# An antibody Fv against archaeal translation initiation factor 1A

## The starting interface

The starting design was an antibody Fv placed against archaeal translation initiation factor 1A, with both variable domains engaged. All structures and binding effects described here came from calculation rather than experiment.

Target sequence: MVKKPRVPQQTEFKVRLPNRNENEMFALAIQLMGATQIKAQCEDGKERMCRIKGTMKKKVWIRAGDVLIIRLWDWQKDRADIIWRYFGTQSEHLKRNGYLNNLPV

Starting design: VH: QVQLQQSGPELVKPGASVKMSCKASGYTFTDYDMGWVKQRTGQGLEWIGEISIEEGFTYYNEKFKDKATLTADKSSNTAYMQLSSLTSEDSAVYFCARLARGYAFLLEYWGQGTTVTVSS VL: DIELTQSPASLSASVGETVTITCRASGNVNNRLAWYQQKQGKSPQLLVYKASNLADGVPSRFSGSGSGTQYSLKINSLQPEDFGSYYCQHTFSSYLPTFGGGTKLEIK

Co-folded model of the target and the binder:
Amino acid sequence: MVKKPRVPQQTEFKVRLPNRNENEMFALAIQLMGATQIKAQCEDGKERMCRIKGTMKKKVWIRAGDVLIIRLWDWQKDRADIIWRYFGTQSEHLKRNGYLNNLPV
Amino acid sequence: QVQLQQSGPELVKPGASVKMSCKASGYTFTDYDMGWVKQRTGQGLEWIGEISIEEGFTYYNEKFKDKATLTADKSSNTAYMQLSSLTSEDSAVYFCARLARGYAFLLEYWGQGTTVTVSS
Amino acid sequence: DIELTQSPASLSASVGETVTITCRASGNVNNRLAWYQQKQGKSPQLLVYKASNLADGVPSRFSGSGSGTQYSLKINSLQPEDFGSYYCQHTFSSYLPTFGGGTKLEIK
């Protein structure tokens, strides 16, 4: 039917940014540490063990090199939950526009 | 010469919607993102959000996520912003601005602004 | 979010004078700070990015400086076209980009 994708669907791709009021930041997945944890290099310069929640694990596959949003634990700031994983096209856009300048990407 | 030409002033009633345009020329439209900024008289500047022209990604200030909708038309080199459910708080000048590459949120080139007046 | 506090809110000066406008951030913005000029009735124009880099076409009488939470814009030898409002903006990617409240520079 439609042979000419003339009009891109620009508004379908709302991209989440970290909310620092919720202790969120960008992170780079470095190493899988079993089924539920990932070692990540975080935007603030620290490495952290980050938890993959069960609901995310069923929806999203995380690999080394993926760009993430993490949320720090309230009572233990050296640990975090992974709350978002960017697709490759999203992370390339973030990199091109300087959002990832504090990560080793 | 980079140029951003915005649509003319709008006089609208409370509760209505308005869609304004920002036509780009002098550069490859898909190479840069377009940002949007609100300026109320005496209130300074607020970042509304931005749209990636090439990829279609949109980023919103949470304050504006239910107010503003950003779109673009690659074939006409035009970015759009729609404001919905207008109130007197939405009366302002709205600017489009081209974002620099490699520098998050940096607004290099600005349009002339579109004045929206919400009459009671 | 990071709050930017500009001072002074307004400033009167004569052509030929040197003025300094300051911008204090409520948190470290890592030199991700820009300055814009807005002349009366016009759109803003980028002057400085990354705290100290002049945008293309900006006269060398403008200079930016600072680090951490304290930043300044200096205008040497004011010209008639320099009067207007000046805004700082942080561009640090982990925060919502915010603008300072502005500094109105008026002719004396």

Numbering runs sequentially along each chain. Binder residues are marked VH or VL, and unmarked residues belong to the target.

CDR-H2 lay along Phe13 to Leu17 and against the helix carrying His93 and Arg96. CDR-H3 met Arg96, Asn97 and Tyr99, while CDR-L3 reached Arg20, Glu43 and Tyr99. Each variant was built on, and compared with, the best design so far, called the template.

## The heavy-chain loops

With VH p.Tyr59Ile in CDR-H2, predicted binding was improved. The tyrosine had contacted Val15, Leu17, His93 and Leu94 and hydrogen-bonded to His93. Isoleucine kept Val15 and Leu17 and reached Tyr99, although His93 also lost contacts with VH Asp33, VH Ser52 and VH Glu55. A compact aliphatic group probably suited this hydrophobic patch better. The variant became the template.

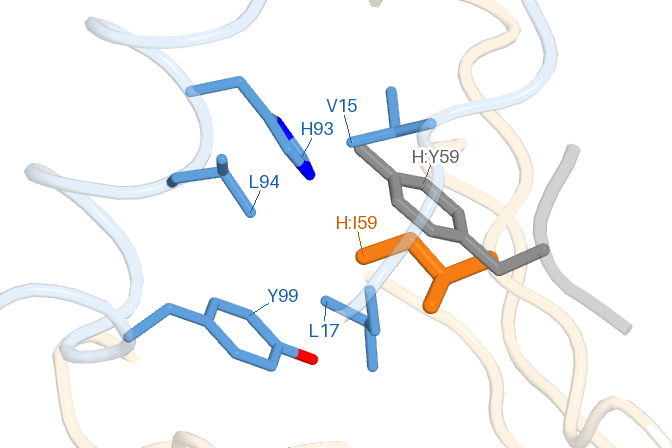
VH p.Tyr59Ile beside Val15, Leu17, His93, Leu94 and Tyr99, with the old side chain gray, the new one orange and target residues blue. Throughout, dashed lines are the polar contacts of just the one model drawn; some don't hold up in repeat predictions, and the text doesn't count them.

A variant combining VH p.Asp33Glu with VL p.Arg32Asn, p.Phe92Arg and p.Tyr95Glu was a far poorer predicted binder. In the template, VL Arg32 had hydrogen-bonded to Asn102 and VL Tyr95 had rested against Arg20, while the other two residues only grazed the target. The variant could not be placed reliably, and no single swap could be blamed.

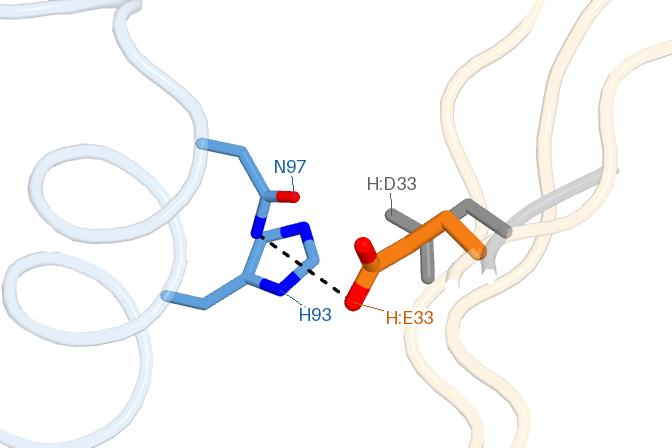
VH p.Asp33Glu near His93 and Asn97.

VH p.Ala104Thr, in CDR-H3, was predicted to be severely damaging. The alanine had sat against Tyr99, its backbone hydrogen-bonded to that of Asn97. No dependable pose emerged with threonine, perhaps because a branched side chain did not fit where the backbones approached so closely.

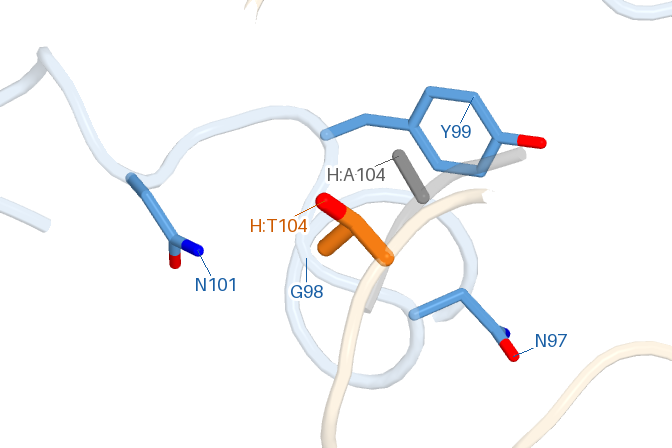
VH p.Ala104Thr laid onto the template's pose, with Asn97, Gly98, Tyr99 and Asn101.

The calculation strongly disfavored VH p.Ser52Asp. This CDR-H2 serine had only brushed His93, so lost contacts did not explain why the pose became uncertain. Added negative charge near VH Glu50 and VH Glu55 was one possible cause.

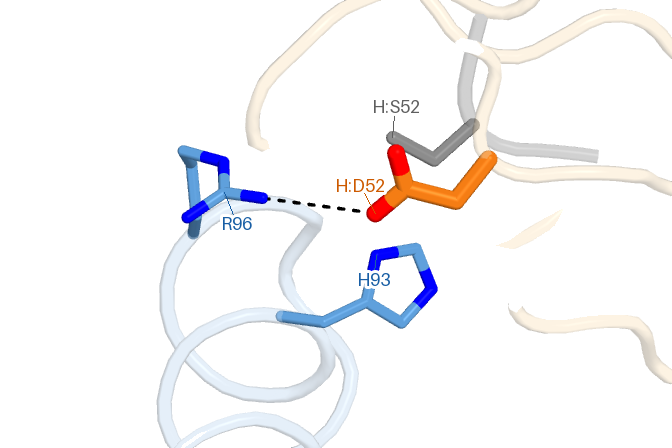
VH p.Ser52Asp near His93 and Arg96.

## CDR-L3 beside Glu43 and Tyr99

Predicted binding was sharply reduced by VL p.Ser94Met. The serine had lain against Glu43 and hydrogen-bonded to it. Methionine is longer and has no hydroxyl to offer a carboxylate, which may explain why no reliable complex was modelled.

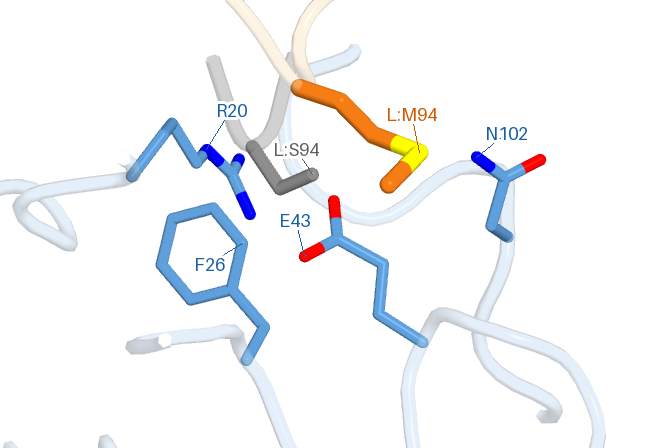
VL p.Ser94Met among Arg20, Phe26, Glu43 and Asn102.

VL p.Ser93Gly was predicted to be highly advantageous. Serine had touched Tyr99 and hydrogen-bonded to Glu43 and the Tyr99 backbone, whereas glycine merely skimmed Leu17, Phe26 and Tyr99. The gains appeared elsewhere: the VL Asp1 backbone bonded to Arg20, VL Ile2 settled against Arg20, and VL Tyr95 reached Pro18. Removing the side chain apparently let the light chain seat more closely, outweighing the lost bonds. This variant became the template.

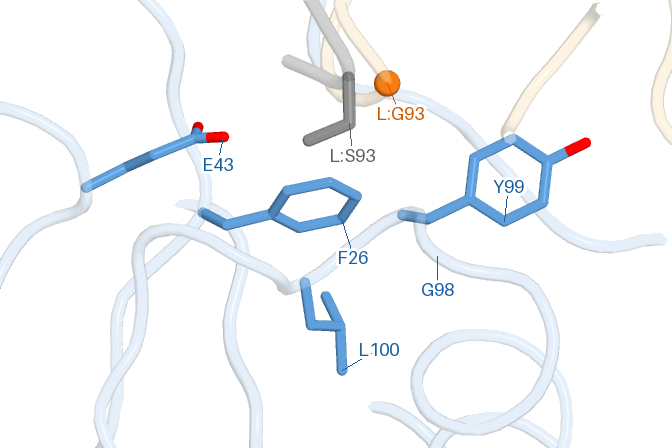
VL p.Ser93Gly with Phe26, Glu43, Gly98, Tyr99 and Leu100.

VL p.Gly93Ala gave a much poorer predicted binder. Alanine made firmer contact with Tyr99, and VH Gly102 gained a backbone bond to Arg96, but VL Tyr95 lost both Pro18 and its hydrogen bond to the Glu24 backbone. Together with the serine result, this suggested that even a small side chain here disturbed the seating of the loop.

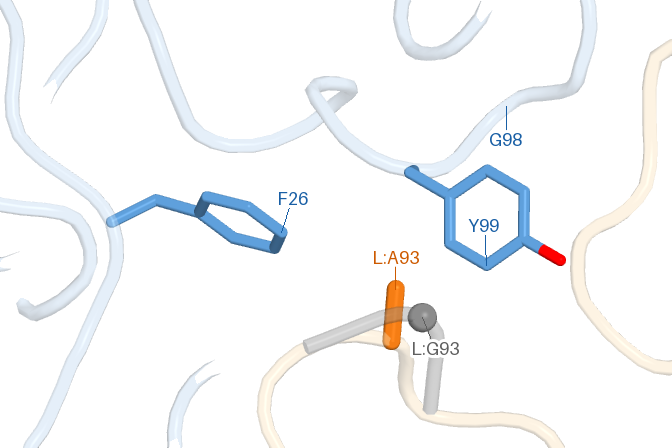
VL p.Gly93Ala next to Phe26, Gly98 and Tyr99.

## CDR-H3 and CDR-L3 around Tyr99

VH p.Ala104His was heavily disfavored by the calculation. As with threonine, the close fit of alanine against Asn97 and Tyr99 gave way to an unresolved pose. Two chemically different, larger residues had now behaved alike, pointing to limited space.

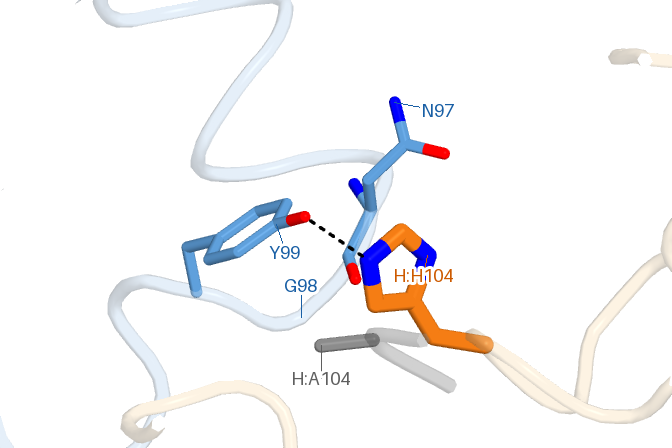
VH p.Ala104His beside Asn97, Gly98 and Tyr99.

When VH p.Asp33Tyr and p.Gly56Met were combined with VL p.Ser94Ile and p.Tyr95Arg, predicted binding was greatly reduced. The VH positions had made only marginal contact. VL Ser94, however, had engaged Phe26 and Glu43, and VL Tyr95 had covered Pro18 to Arg20 while bonding to the Glu24 backbone. Arginine there might have been repelled by Arg20, but the variant had no trustworthy pose and the four effects could not be separated.

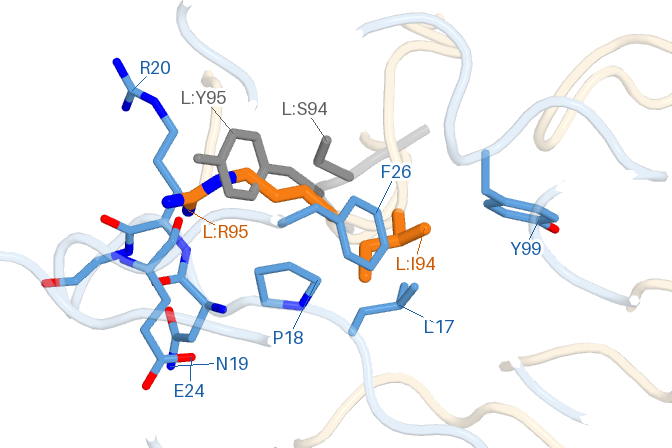
VL p.Ser94Ile and p.Tyr95Arg laid onto the template's pose, with Pro18, Asn19, Arg20, Glu24, Phe26 and Tyr99.

On its own, VL p.Ser94Ile was also predicted to be very damaging. The complex again could not be modelled with confidence, so this swap was sufficient for a loss like the preceding one. Isoleucine, like methionine, added bulk and removed the hydrogen bond to Glu43, implying a need for a small polar residue.

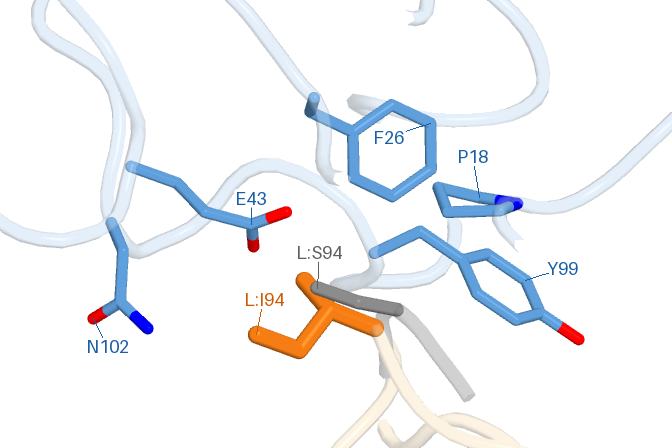
VL p.Ser94Ile among Pro18, Phe26, Glu43, Tyr99 and Asn102.

## The hydrophobic patch at Leu17

The VH p.Ile59Leu variant was a poorer predicted binder. Both isomers contacted Val15, Leu17 and Tyr99, so the contacts did not account for the difference. Isoleucine's branching close to the backbone may have fitted the patch better.

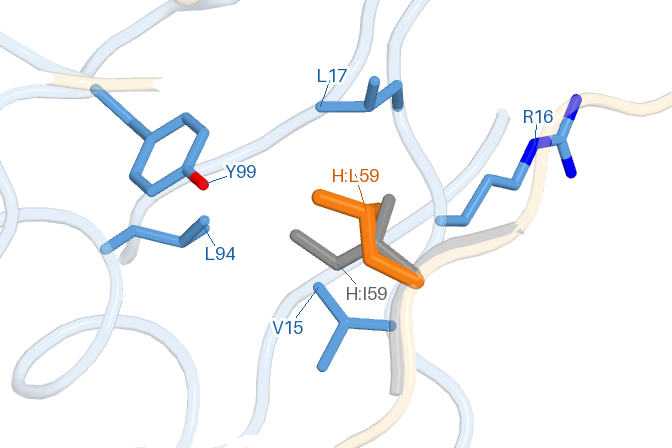
VH p.Ile59Leu with Val15, Arg16, Leu17, Leu94 and Tyr99.

VH p.Phe105Ser, in CDR-H3, reduced predicted binding substantially. The ring had lain against Leu17 and Tyr99, while serine scarcely reached Tyr99. The contacts of VL Asp1 and VL Ile2 with Arg20, and of VL Tyr95 with Pro18, also disappeared. The aromatic side chain thus seemed both to cover hydrophobic surface and to support the position of the light chain.

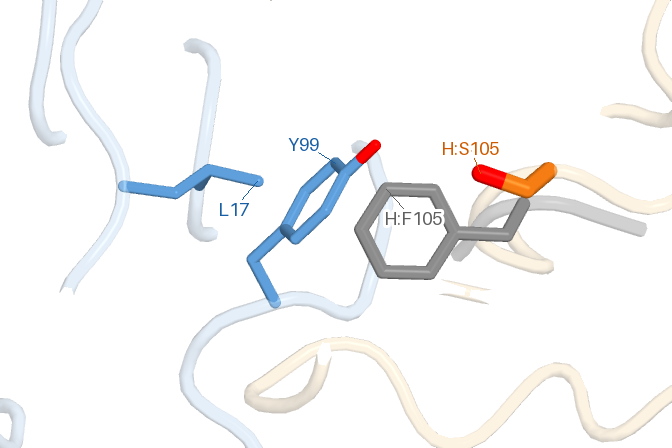
VH p.Phe105Ser beside Leu17 and Tyr99.

## CDR-H2 and the Pro18 to Arg20 loop

The combination of VH p.Glu50Trp, p.Ser52Tyr and p.Ile59Phe with VL p.Tyr95Glu was strongly disfavored by the calculation. It put three large rings into CDR-H2, removing the carboxylate through which VH Glu50 had bonded to Tyr99, and took away the VL ring beside Pro18 to Arg20. Crowding and lost contacts were both plausible causes, but no credible pose was available to distinguish them.

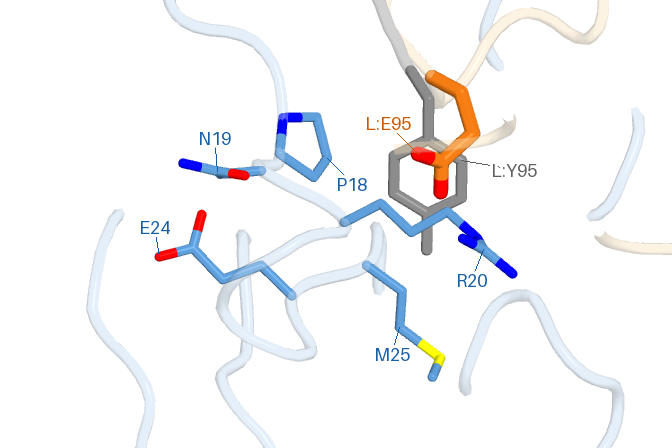
VL p.Tyr95Glu laid onto the template's pose, with Pro18, Asn19, Arg20, Glu24 and Met25.

VL p.Tyr95Phe was predicted to be damaging. Phenylalanine stayed against Pro18 and Arg20 but lost Asn19 and the hydrogen bond to the Glu24 backbone. The tyrosine hydroxyl therefore appeared to add an anchor that the ring alone could not supply.

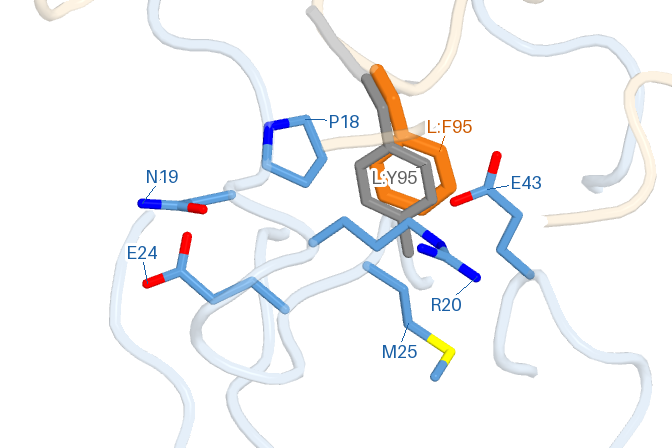
VL p.Tyr95Phe with Pro18, Asn19, Arg20, Glu24, Met25 and Glu43.

A variant carrying VH p.Asp33Asn, p.Phe57Leu, p.Tyr103Lys and p.Phe105Tyr was a better predicted binder. VH Asn33 hydrogen-bonded to Asn97, which the aspartate had only grazed. VH Leu57 gave up Thr89 but kept Phe13, Val15, Gln90 and His93, and neighboring VH Thr58 gained a bond to the Phe13 backbone. VH Lys103 remained peripheral, while VH Tyr105 kept Tyr99 but lost Leu17. The added hydrogen bonds may have helped, although no swap was isolated. All four were carried forward.

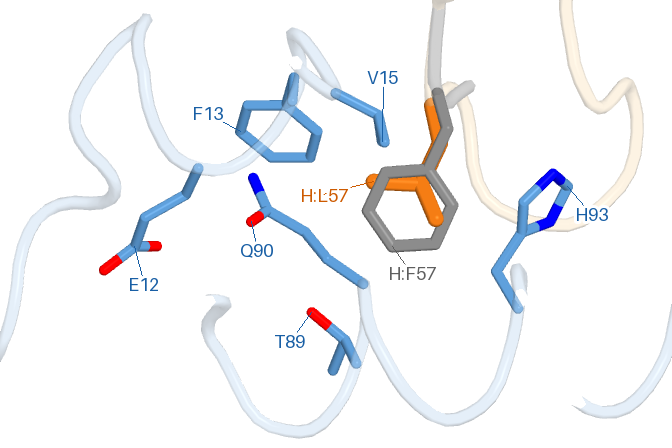
VH p.Phe57Leu among Glu12, Phe13, Val15, Thr89, Gln90 and His93.

## The resulting complex

That variant was the best overall, a far better predicted binder than the starting design, with a confidently modelled interface. It combined those four swaps with VH p.Tyr59Ile and VL p.Ser93Gly.

Final design: VH: QVQLQQSGPELVKPGASVKMSCKASGYTFTDYNMGWVKQRTGQGLEWIGEISIEEGLTIYNEKFKDKATLTADKSSNTAYMQLSSLTSEDSAVYFCARLARGKAYLLEYWGQGTTVTVSS VL: DIELTQSPASLSASVGETVTITCRASGNVNNRLAWYQQKQGKSPQLLVYKASNLADGVPSRFSGSGSGTQYSLKINSLQPEDFGSYYCQHTFGSYLPTFGGGTKLEIK

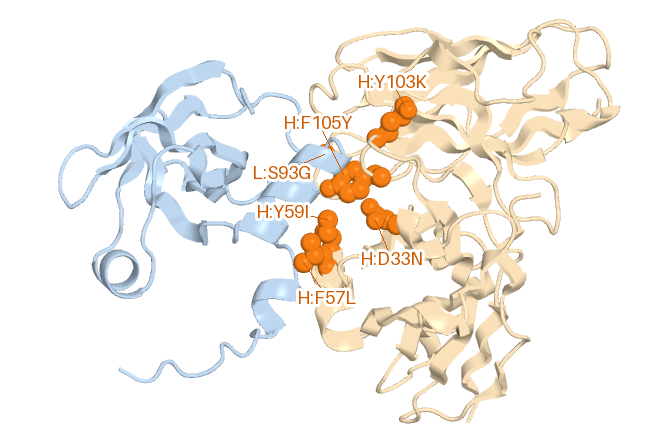
The whole final complex, with the target pale blue, the binder pale orange and side chains that differ from the start as orange spheres.

## What the target wanted from a binder

The predictions favored hydrophobic cover around Val15, Leu17 and Tyr99, with isoleucine at VH 59 in preference to tyrosine or leucine, and an aromatic ring at VH 105. Close approaches called for small residues: alanine at VH 104 and glycine at VL 93. Polar anchoring was best served by serine at VL 94, facing Glu43, and tyrosine at VL 95, spanning Pro18, Arg20 and the Glu24 backbone.

The best model also retained the backbone pairing of VH Thr58 with Phe13 and Val15, the bond from VH Glu50 to Tyr99 and the salt bridge from VH Glu55 to Arg96, although none was tested alone. The calculations argued against aspartate at VH 52, serine at VH 105, removal of the VL 95 hydroxyl, and added bulk at VH 104, VL 93 or VL 94.